Client: My target is a pentatricopeptide repeat-containing protein from lamiids, possibly a single domain: MSTKLVQMYADCNNIEIARRLFDKLSEPNVFGWTAIILFYSRNGTFNECIFTYKEIKFKDVSGVSPNSLTFSSVLSACSHSGLVNEGLKIFDRMSTDFGFKPQTGHFTCLVDLLARAGQLDDAVDFIRKMHHGPDKHSWGSILAASLEQQSIRIGVQASEHLVNLELENAGHYVTLSNLYAKAGRPDDAVRVRRLMESRGLVKQFGYSSVSSGS

My starting design is a 70-residue minibinder: MSRAEEVRQAALARADATIAFLKNSGKDFKTLIQIAEFLKKLTKNGEFNEDEFRFLLSIINTLYQLAADQ

This is the structural model for those sequences.
């Protein structure tokens, strides 16, 4: 039996076991619910994570509600599953239903979700309208998606932010320069290469994975 | 000792180690500590079969890994 088939059987068994454990809880407990949701999210069983989260809202008793870790776990599952509408609903309900102010990690999950779904302009609009500070992880997600989807315009925009957020990362300068060239902006490509050189980031090797030297 | 009871004891030992790790980390792991302590109590007092105790052990290990990745 292949490794994938063995994993499929283990995943199905874990879903049944989790349901039995939920049924044995004598009263709703957010810590038990969060533990199971976190387990599913971290182990790649994203549909189970989202399903379990939805079960919690039908069992609200005595004011028990999801916590910040619950939300980050289920938003991450939505992002990996490409479930844009579900992710947006959960994000909206954090504040409207539960009084939670979204944190950087929750925003990053939403940006990643939108970018993965091909909604790059929406992802850019979302990050720009938030009141939190610059976030290299969000712009990194937009850049990665833009390169995969061949969106040169959005790729330039994301790379410009990443250069300013991580001034010593030579890889960002190389990427931005290449994107400028592809965008028909060769003067900007040269300028970025000169800026990288003036900051001492040029070496014999590639620069994206290497910290600056002594 | 039955197989289920052996797994219960392993899960309890892992829960204790996880709680100690979280408390001694110097980081704010309040929610993870609360979850780990709940899982320990559930494991200690619950009437579960071997597979259910193995699942609880797996969740406890996931809490440890989440904290270690921070």

How does it sit?

Consultant: All structures and outcomes here are computed predictions, not assay results. On binder helix 2, Gln34, Ile35, Phe38 and Leu39 cover the region around target Phe31 and Ala35. Binder Phe48, in a loop, lies against target Leu21 and Lys24. Helix 3 crosses target Ile17, Leu21, Phe39 and Leu38, with salt bridges from binder Glu52 to target Arg20 and Lys24, and from binder Asp69 to target Arg42.

Client: Taking the best binder so far as the parent each time, does I35T damage the interface?

Consultant: No, it is predicted to benefit binding, and this variant becomes the parent. Isoleucine presses against target Phe31, Thr34 and Ala35, whereas threonine grazes Phe31, Ala35 and Leu69. Binder Leu32 replaces Leu66 against target Leu69, and binder Phe38 leaves target Leu25. A compact, branched side chain may suit this spot.

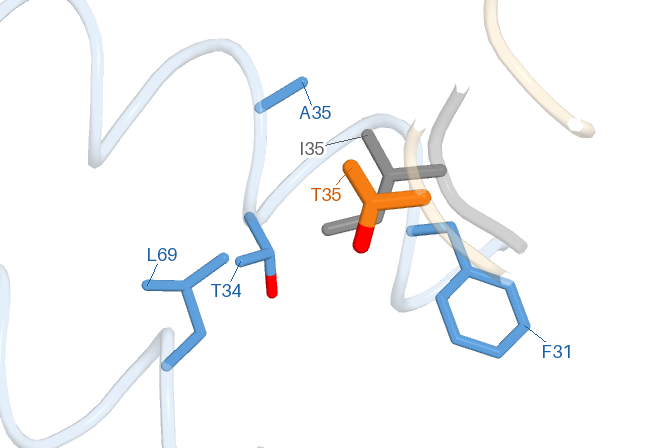
I35T beside target Phe31, Thr34, Ala35 and Leu69, with the old side chain gray, the new one orange and target residues blue. In every panel, a dashed line is a polar contact in that particular model; the text counts only contacts that most of the models share.

Client: Is T35S expected to enhance or reduce affinity?

Consultant: It is expected to reduce it greatly. Serine hydrogen-bonds to the backbone of target Phe31 but loses the light contacts with Ala35 and Leu69. Threonine's methyl group seems worth more than that bond.

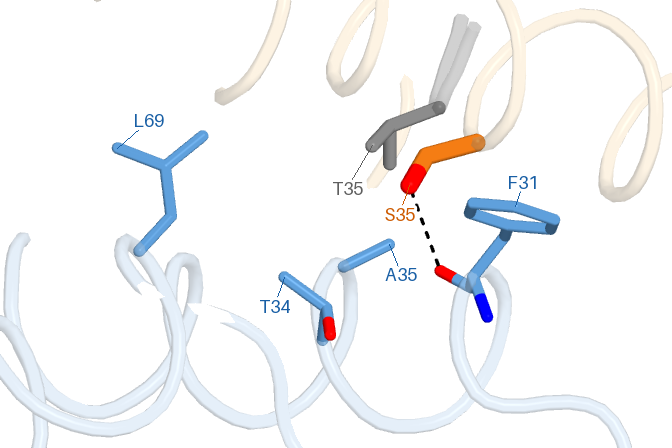
T35S beside target Phe31, Ala35 and Leu69.

Client: I'm planning to introduce T31K. What happens?

Consultant: Predicted binding falls sharply. Threonine rests on target Asn67, while the lysine variant cannot be placed reliably. A long, positive side chain may fit poorly there.

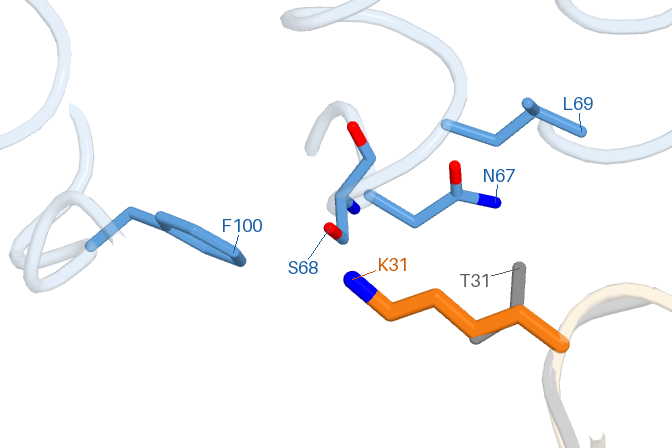
T31K laid onto the parent's pose, near target Asn67, Ser68 and Leu69.

Client: Does D51I impair binding?

Consultant: Yes, modelled binding is impaired. Aspartate only brushes target Ile17, isoleucine sits more firmly against it, and binder Phe55 gains target Asn14. These contacts don't explain the decline.

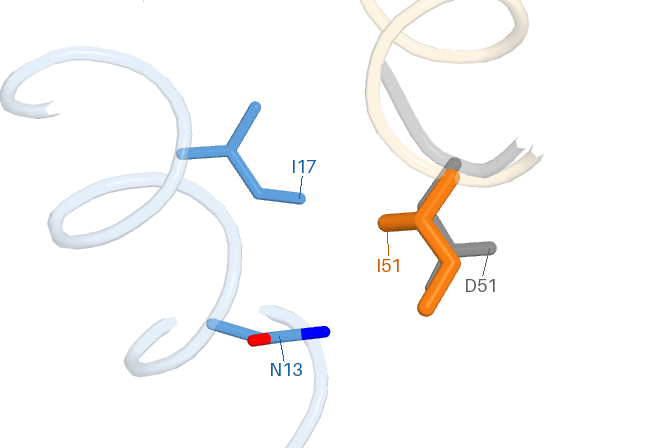
D51I beside target Asn13 and Ile17.

Client: How would binding shift with I59L?

Consultant: It is predicted to strengthen, so the parent takes on this mutation. In the middle of helix 3, leucine keeps target Ala35 and Phe39 and adds Ile36, while binder Thr35 settles against target Phe31. Branching farther from the backbone probably fills this hydrophobic patch better.

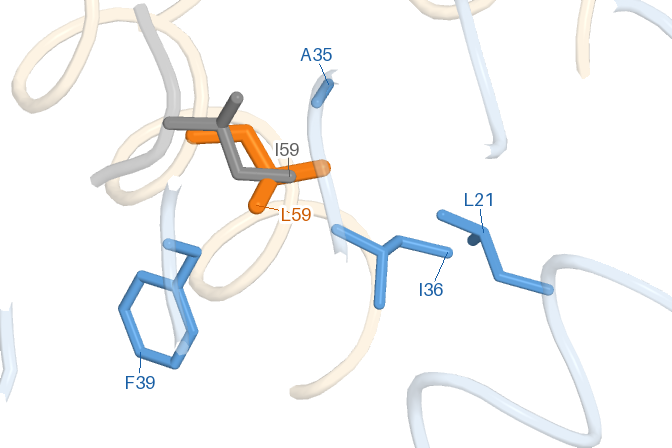
I59L beside target Ala35, Ile36 and Phe39.

Client: Is D51M likely to hurt the interaction?

Consultant: No, the computed interaction stays about the same. Aspartate and methionine both lie against target Ile17, so the nonpolar chain finds no new partner. The parent keeps Asp51.

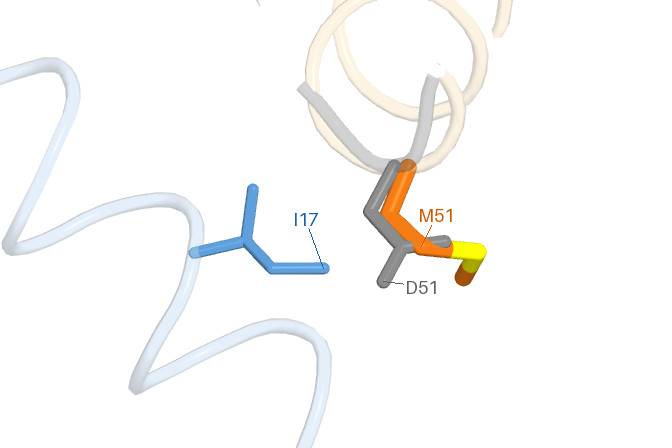
D51M beside target Ile17.

Client: Can you tell me whether F55L damages the interface?

Consultant: Yes, predicted binding suffers badly. From helix 3, phenylalanine spans target Asn14, Ile17, Ala18, Leu21 and Phe39. Leucine loses only Asn14, but probably covers the rest less fully than a broad ring.

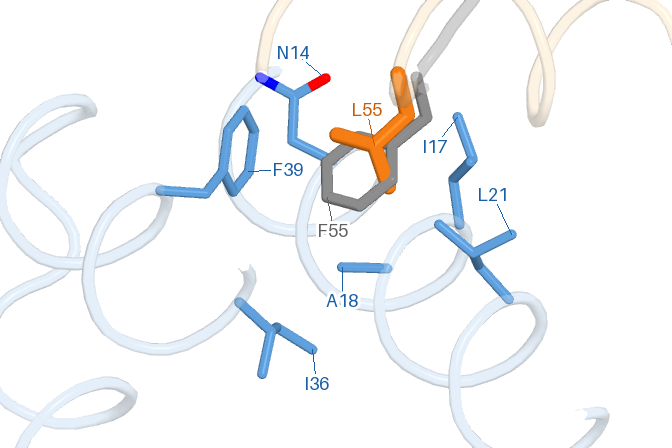
F55L beside target Asn14, Ile17, Ala18, Leu21 and Phe39.

Client: Should D69S enhance affinity or reduce it?

Consultant: It is expected to do neither, so the parent stands. Serine gives up the salt bridge to target Arg42 and finds no lasting contact, suggesting that this pairing at the end of helix 3 contributes little.

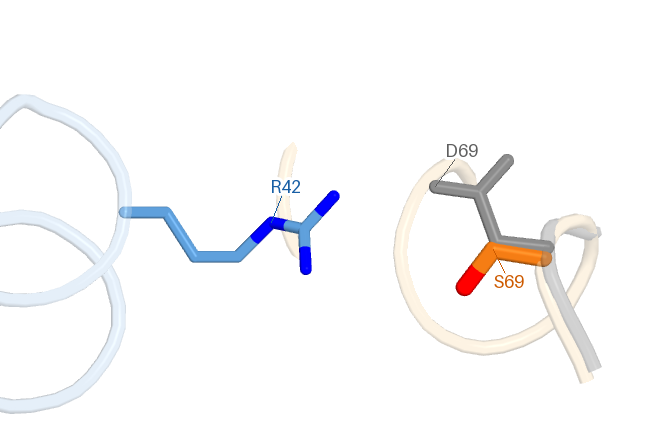
D69S beside target Arg42.

Client: What happens if I introduce T35A and F38L together?

Consultant: Modelled binding drops steeply, and no dependable arrangement emerges. In the parent, Thr35 meets target Phe31 and Ala35, and Phe38 meets target Asn29, Phe31 and Gly32. Shrinking both may undermine helix 2's packing, though neither mutation can be blamed alone.

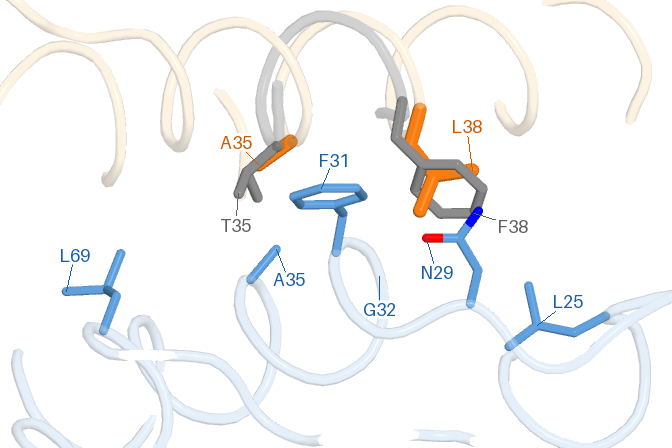
T35A and F38L beside target Asn29, Phe31, Gly32 and Ala35.

Client: Does S58D with L59T impair binding?

Consultant: Yes, severely, in the prediction. Binder position 58 skims target Phe39 either way, while Thr59 loses target Ile36. Elsewhere, binder Leu66 leaves target Arg42, and binder Glu52 and Leu63 gain target Ile17 and Leu38, respectively. Added polarity beside a hydrophobic patch may be costly, but the two effects are entangled.

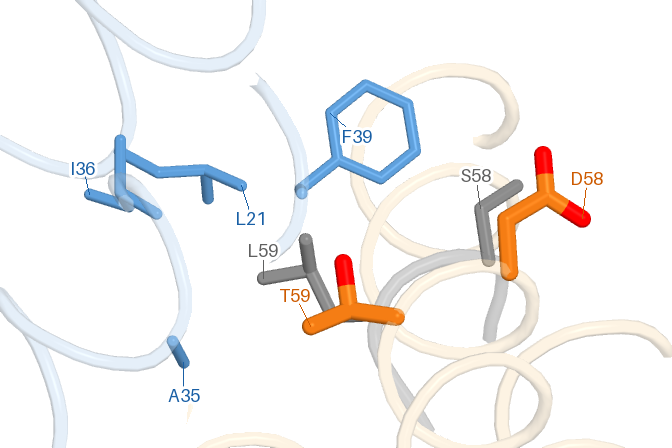
S58D and L59T beside target Ala35, Ile36 and Phe39.

Client: How would binding shift if the binder took on T62W?

Consultant: It is predicted to weaken greatly. Threonine contacts target Leu38 and Arg42, and tryptophan trades Leu38 for Phe39. Binder Thr35, Leu59 and Asp69 lose target Ala35, Ile36 and Arg42, respectively, as though the bulky ring displaces the binder.

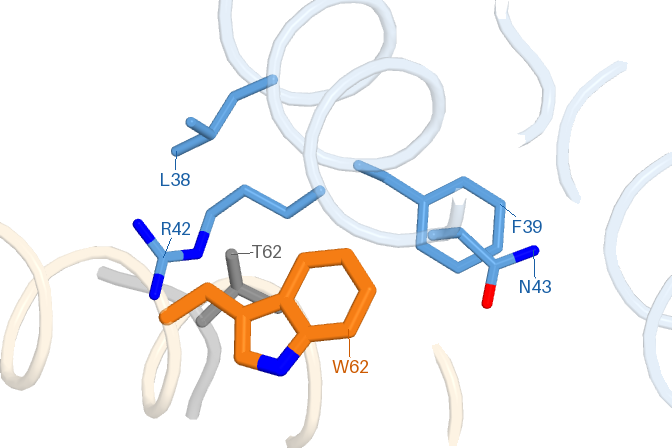
T62W beside target Leu38, Phe39 and Arg42.

Client: Is F48L likely to hurt?

Consultant: Yes, computed binding is much weaker. Both loop residues touch target Leu21 and Lys24, so the contacts alone don't explain it. The ring may offer a broader packing surface.

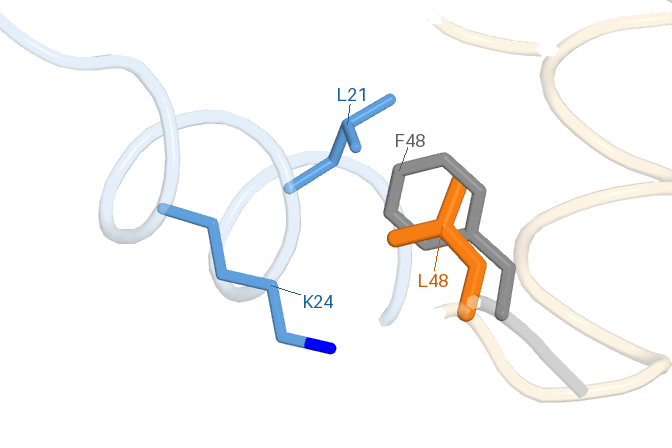
F48L beside target Leu21 and Lys24.

Client: Would L59A damage the interface?

Consultant: Yes, binding is expected to suffer. Alanine loses target Ala35 and Ile36 and scarcely reaches Phe39. That probably leaves a gap, even though binder Glu52 gains target Ile17.

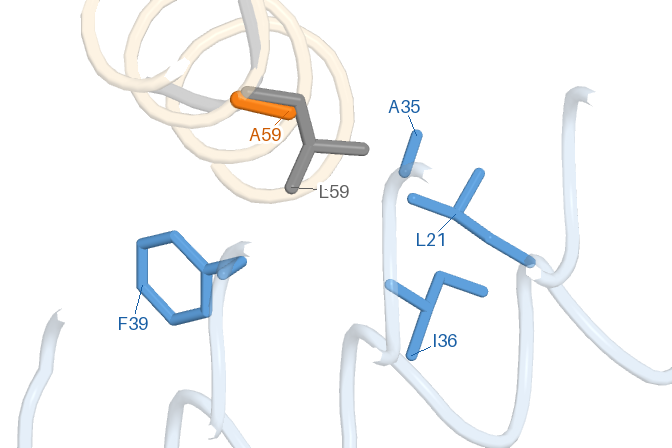
L59A beside target Ala35, Ile36 and Phe39.

Client: Is F48R with F55W affinity-enhancing or affinity-reducing?

Consultant: It is expected to be strongly reducing, and the variant has no trustworthy placement. Both parent phenylalanines lean on target Leu21. Charge at one and extra bulk at the other could each disrupt that packing, and their shares are unknown.

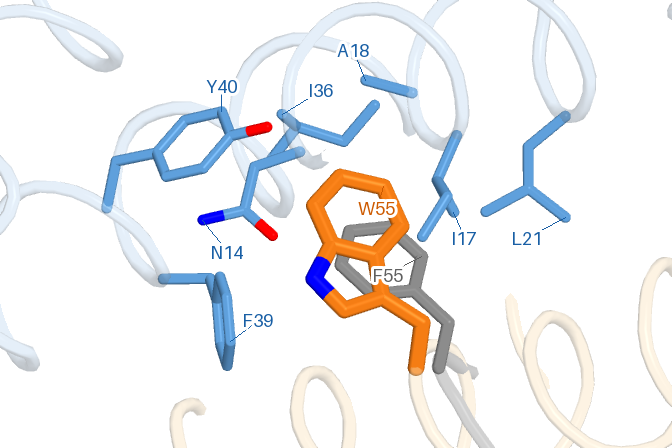
F55W beside target Ile17, Leu21 and Phe39.

Client: Suppose I introduce F38Y. What happens?

Consultant: Predicted binding stays roughly put, and the parent keeps Phe38. Either ring covers target Asn29, Phe31 and Gly32, so the hydroxyl seems tolerated without adding anything.

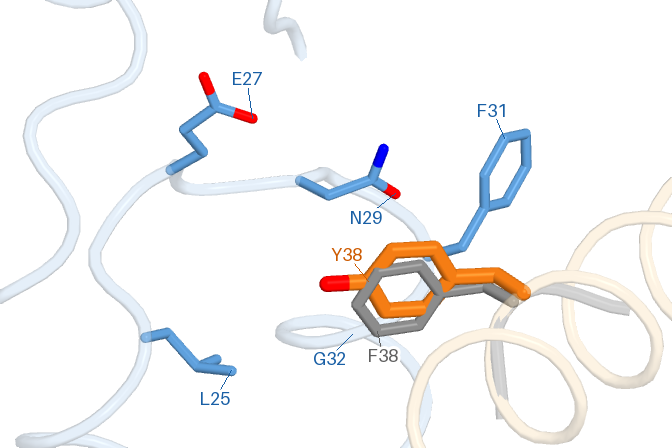
F38Y beside target Asn29, Phe31 and Gly32.

Client: Does T35I with T43I impair binding?

Consultant: No, modelled binding is about level, and the parent is unchanged. Ile35 adds target Thr34 to Phe31 and Ala35, while neither residue at binder position 43 holds a contact. Binder Leu66 gains target Leu69, and binder Leu59 loses target Ile36. Threonine's earlier advantage over isoleucine may depend on context or be masked by T43I.

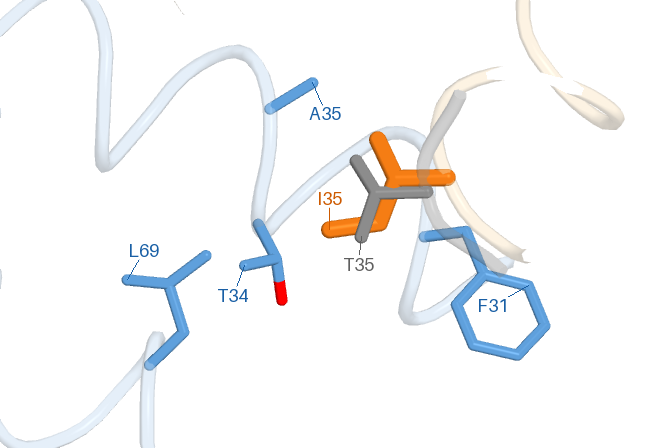
T35I beside target Phe31, Thr34 and Ala35.

Client: How would binding shift with T31D and L66Y?

Consultant: It is predicted to strengthen, and both mutations enter the parent. Thr31 lightly touches target Asn67 and Leu69, whereas aspartate nestles against Asn67 and hydrogen-bonds to the backbone of Ser68. Tyr66 keeps leucine's contacts with target Leu38 and Arg42 and adds Leu69, although binder Thr35 loses target Phe31. The hydrogen bond, the larger ring or both could be responsible.

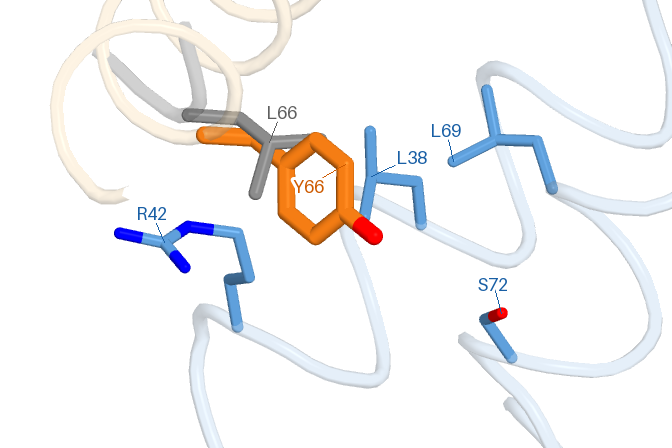
L66Y beside target Leu38, Arg42 and Leu69.

Client: Is T35L likely to hurt the interaction?

Consultant: Yes, predicted binding weakens. Leucine adds target Phe31 and Thr34 to threonine's contact with Ala35, but binder Asp31 loses its hydrogen bond to target Ser68. The longer side chain may nudge helix 2 out of position.

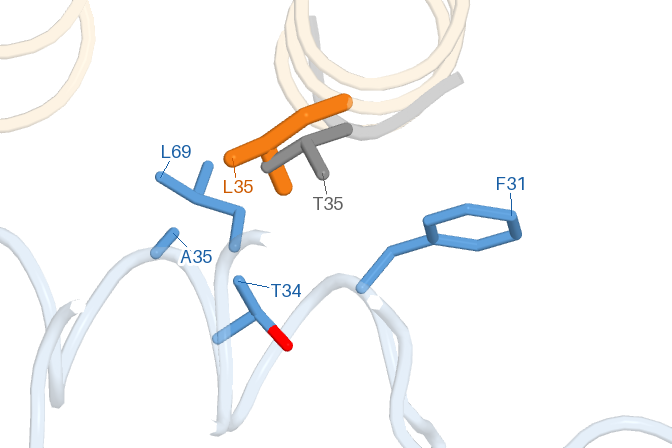
T35L beside target Phe31, Thr34 and Ala35.

Client: Which design comes out best overall?

Consultant: The one carrying T31D, I35T, I59L and L66Y, predicted to bind far better than the start, with a confidently modelled interface: MSRAEEVRQAALARADATIAFLKNSGKDFKDLIQTAEFLKKLTKNGEFNEDEFRFLLSLINTLYQYAADQ

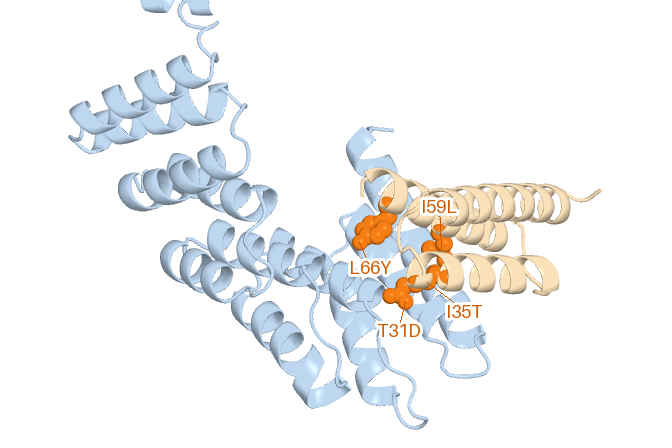
The final complex, with the target pale blue, the binder pale orange and side chains that differ from the start as orange spheres.

Client: What does this target want from a binder?

Consultant: The predictions favor phenylalanines at binder positions 48 and 55 around target Leu21, and leucine at 59 against target Ala35, Ile36 and Phe39. On helix 2, they favor a compact side chain branched near the backbone at 35, preferably threonine, and accept phenylalanine or tyrosine at 38. Binder Asp31 and Tyr66 are favored as a pair, reaching target Asn67 through Leu69. Binder position 69 tolerates serine, and 51 tolerates methionine but not isoleucine.

They disfavor lysine at binder position 31, serine or leucine at 35, tryptophan at 62, and smaller side chains at 48, 55 or 59. Matching each side chain's shape to its space appears to matter more than adding contacts.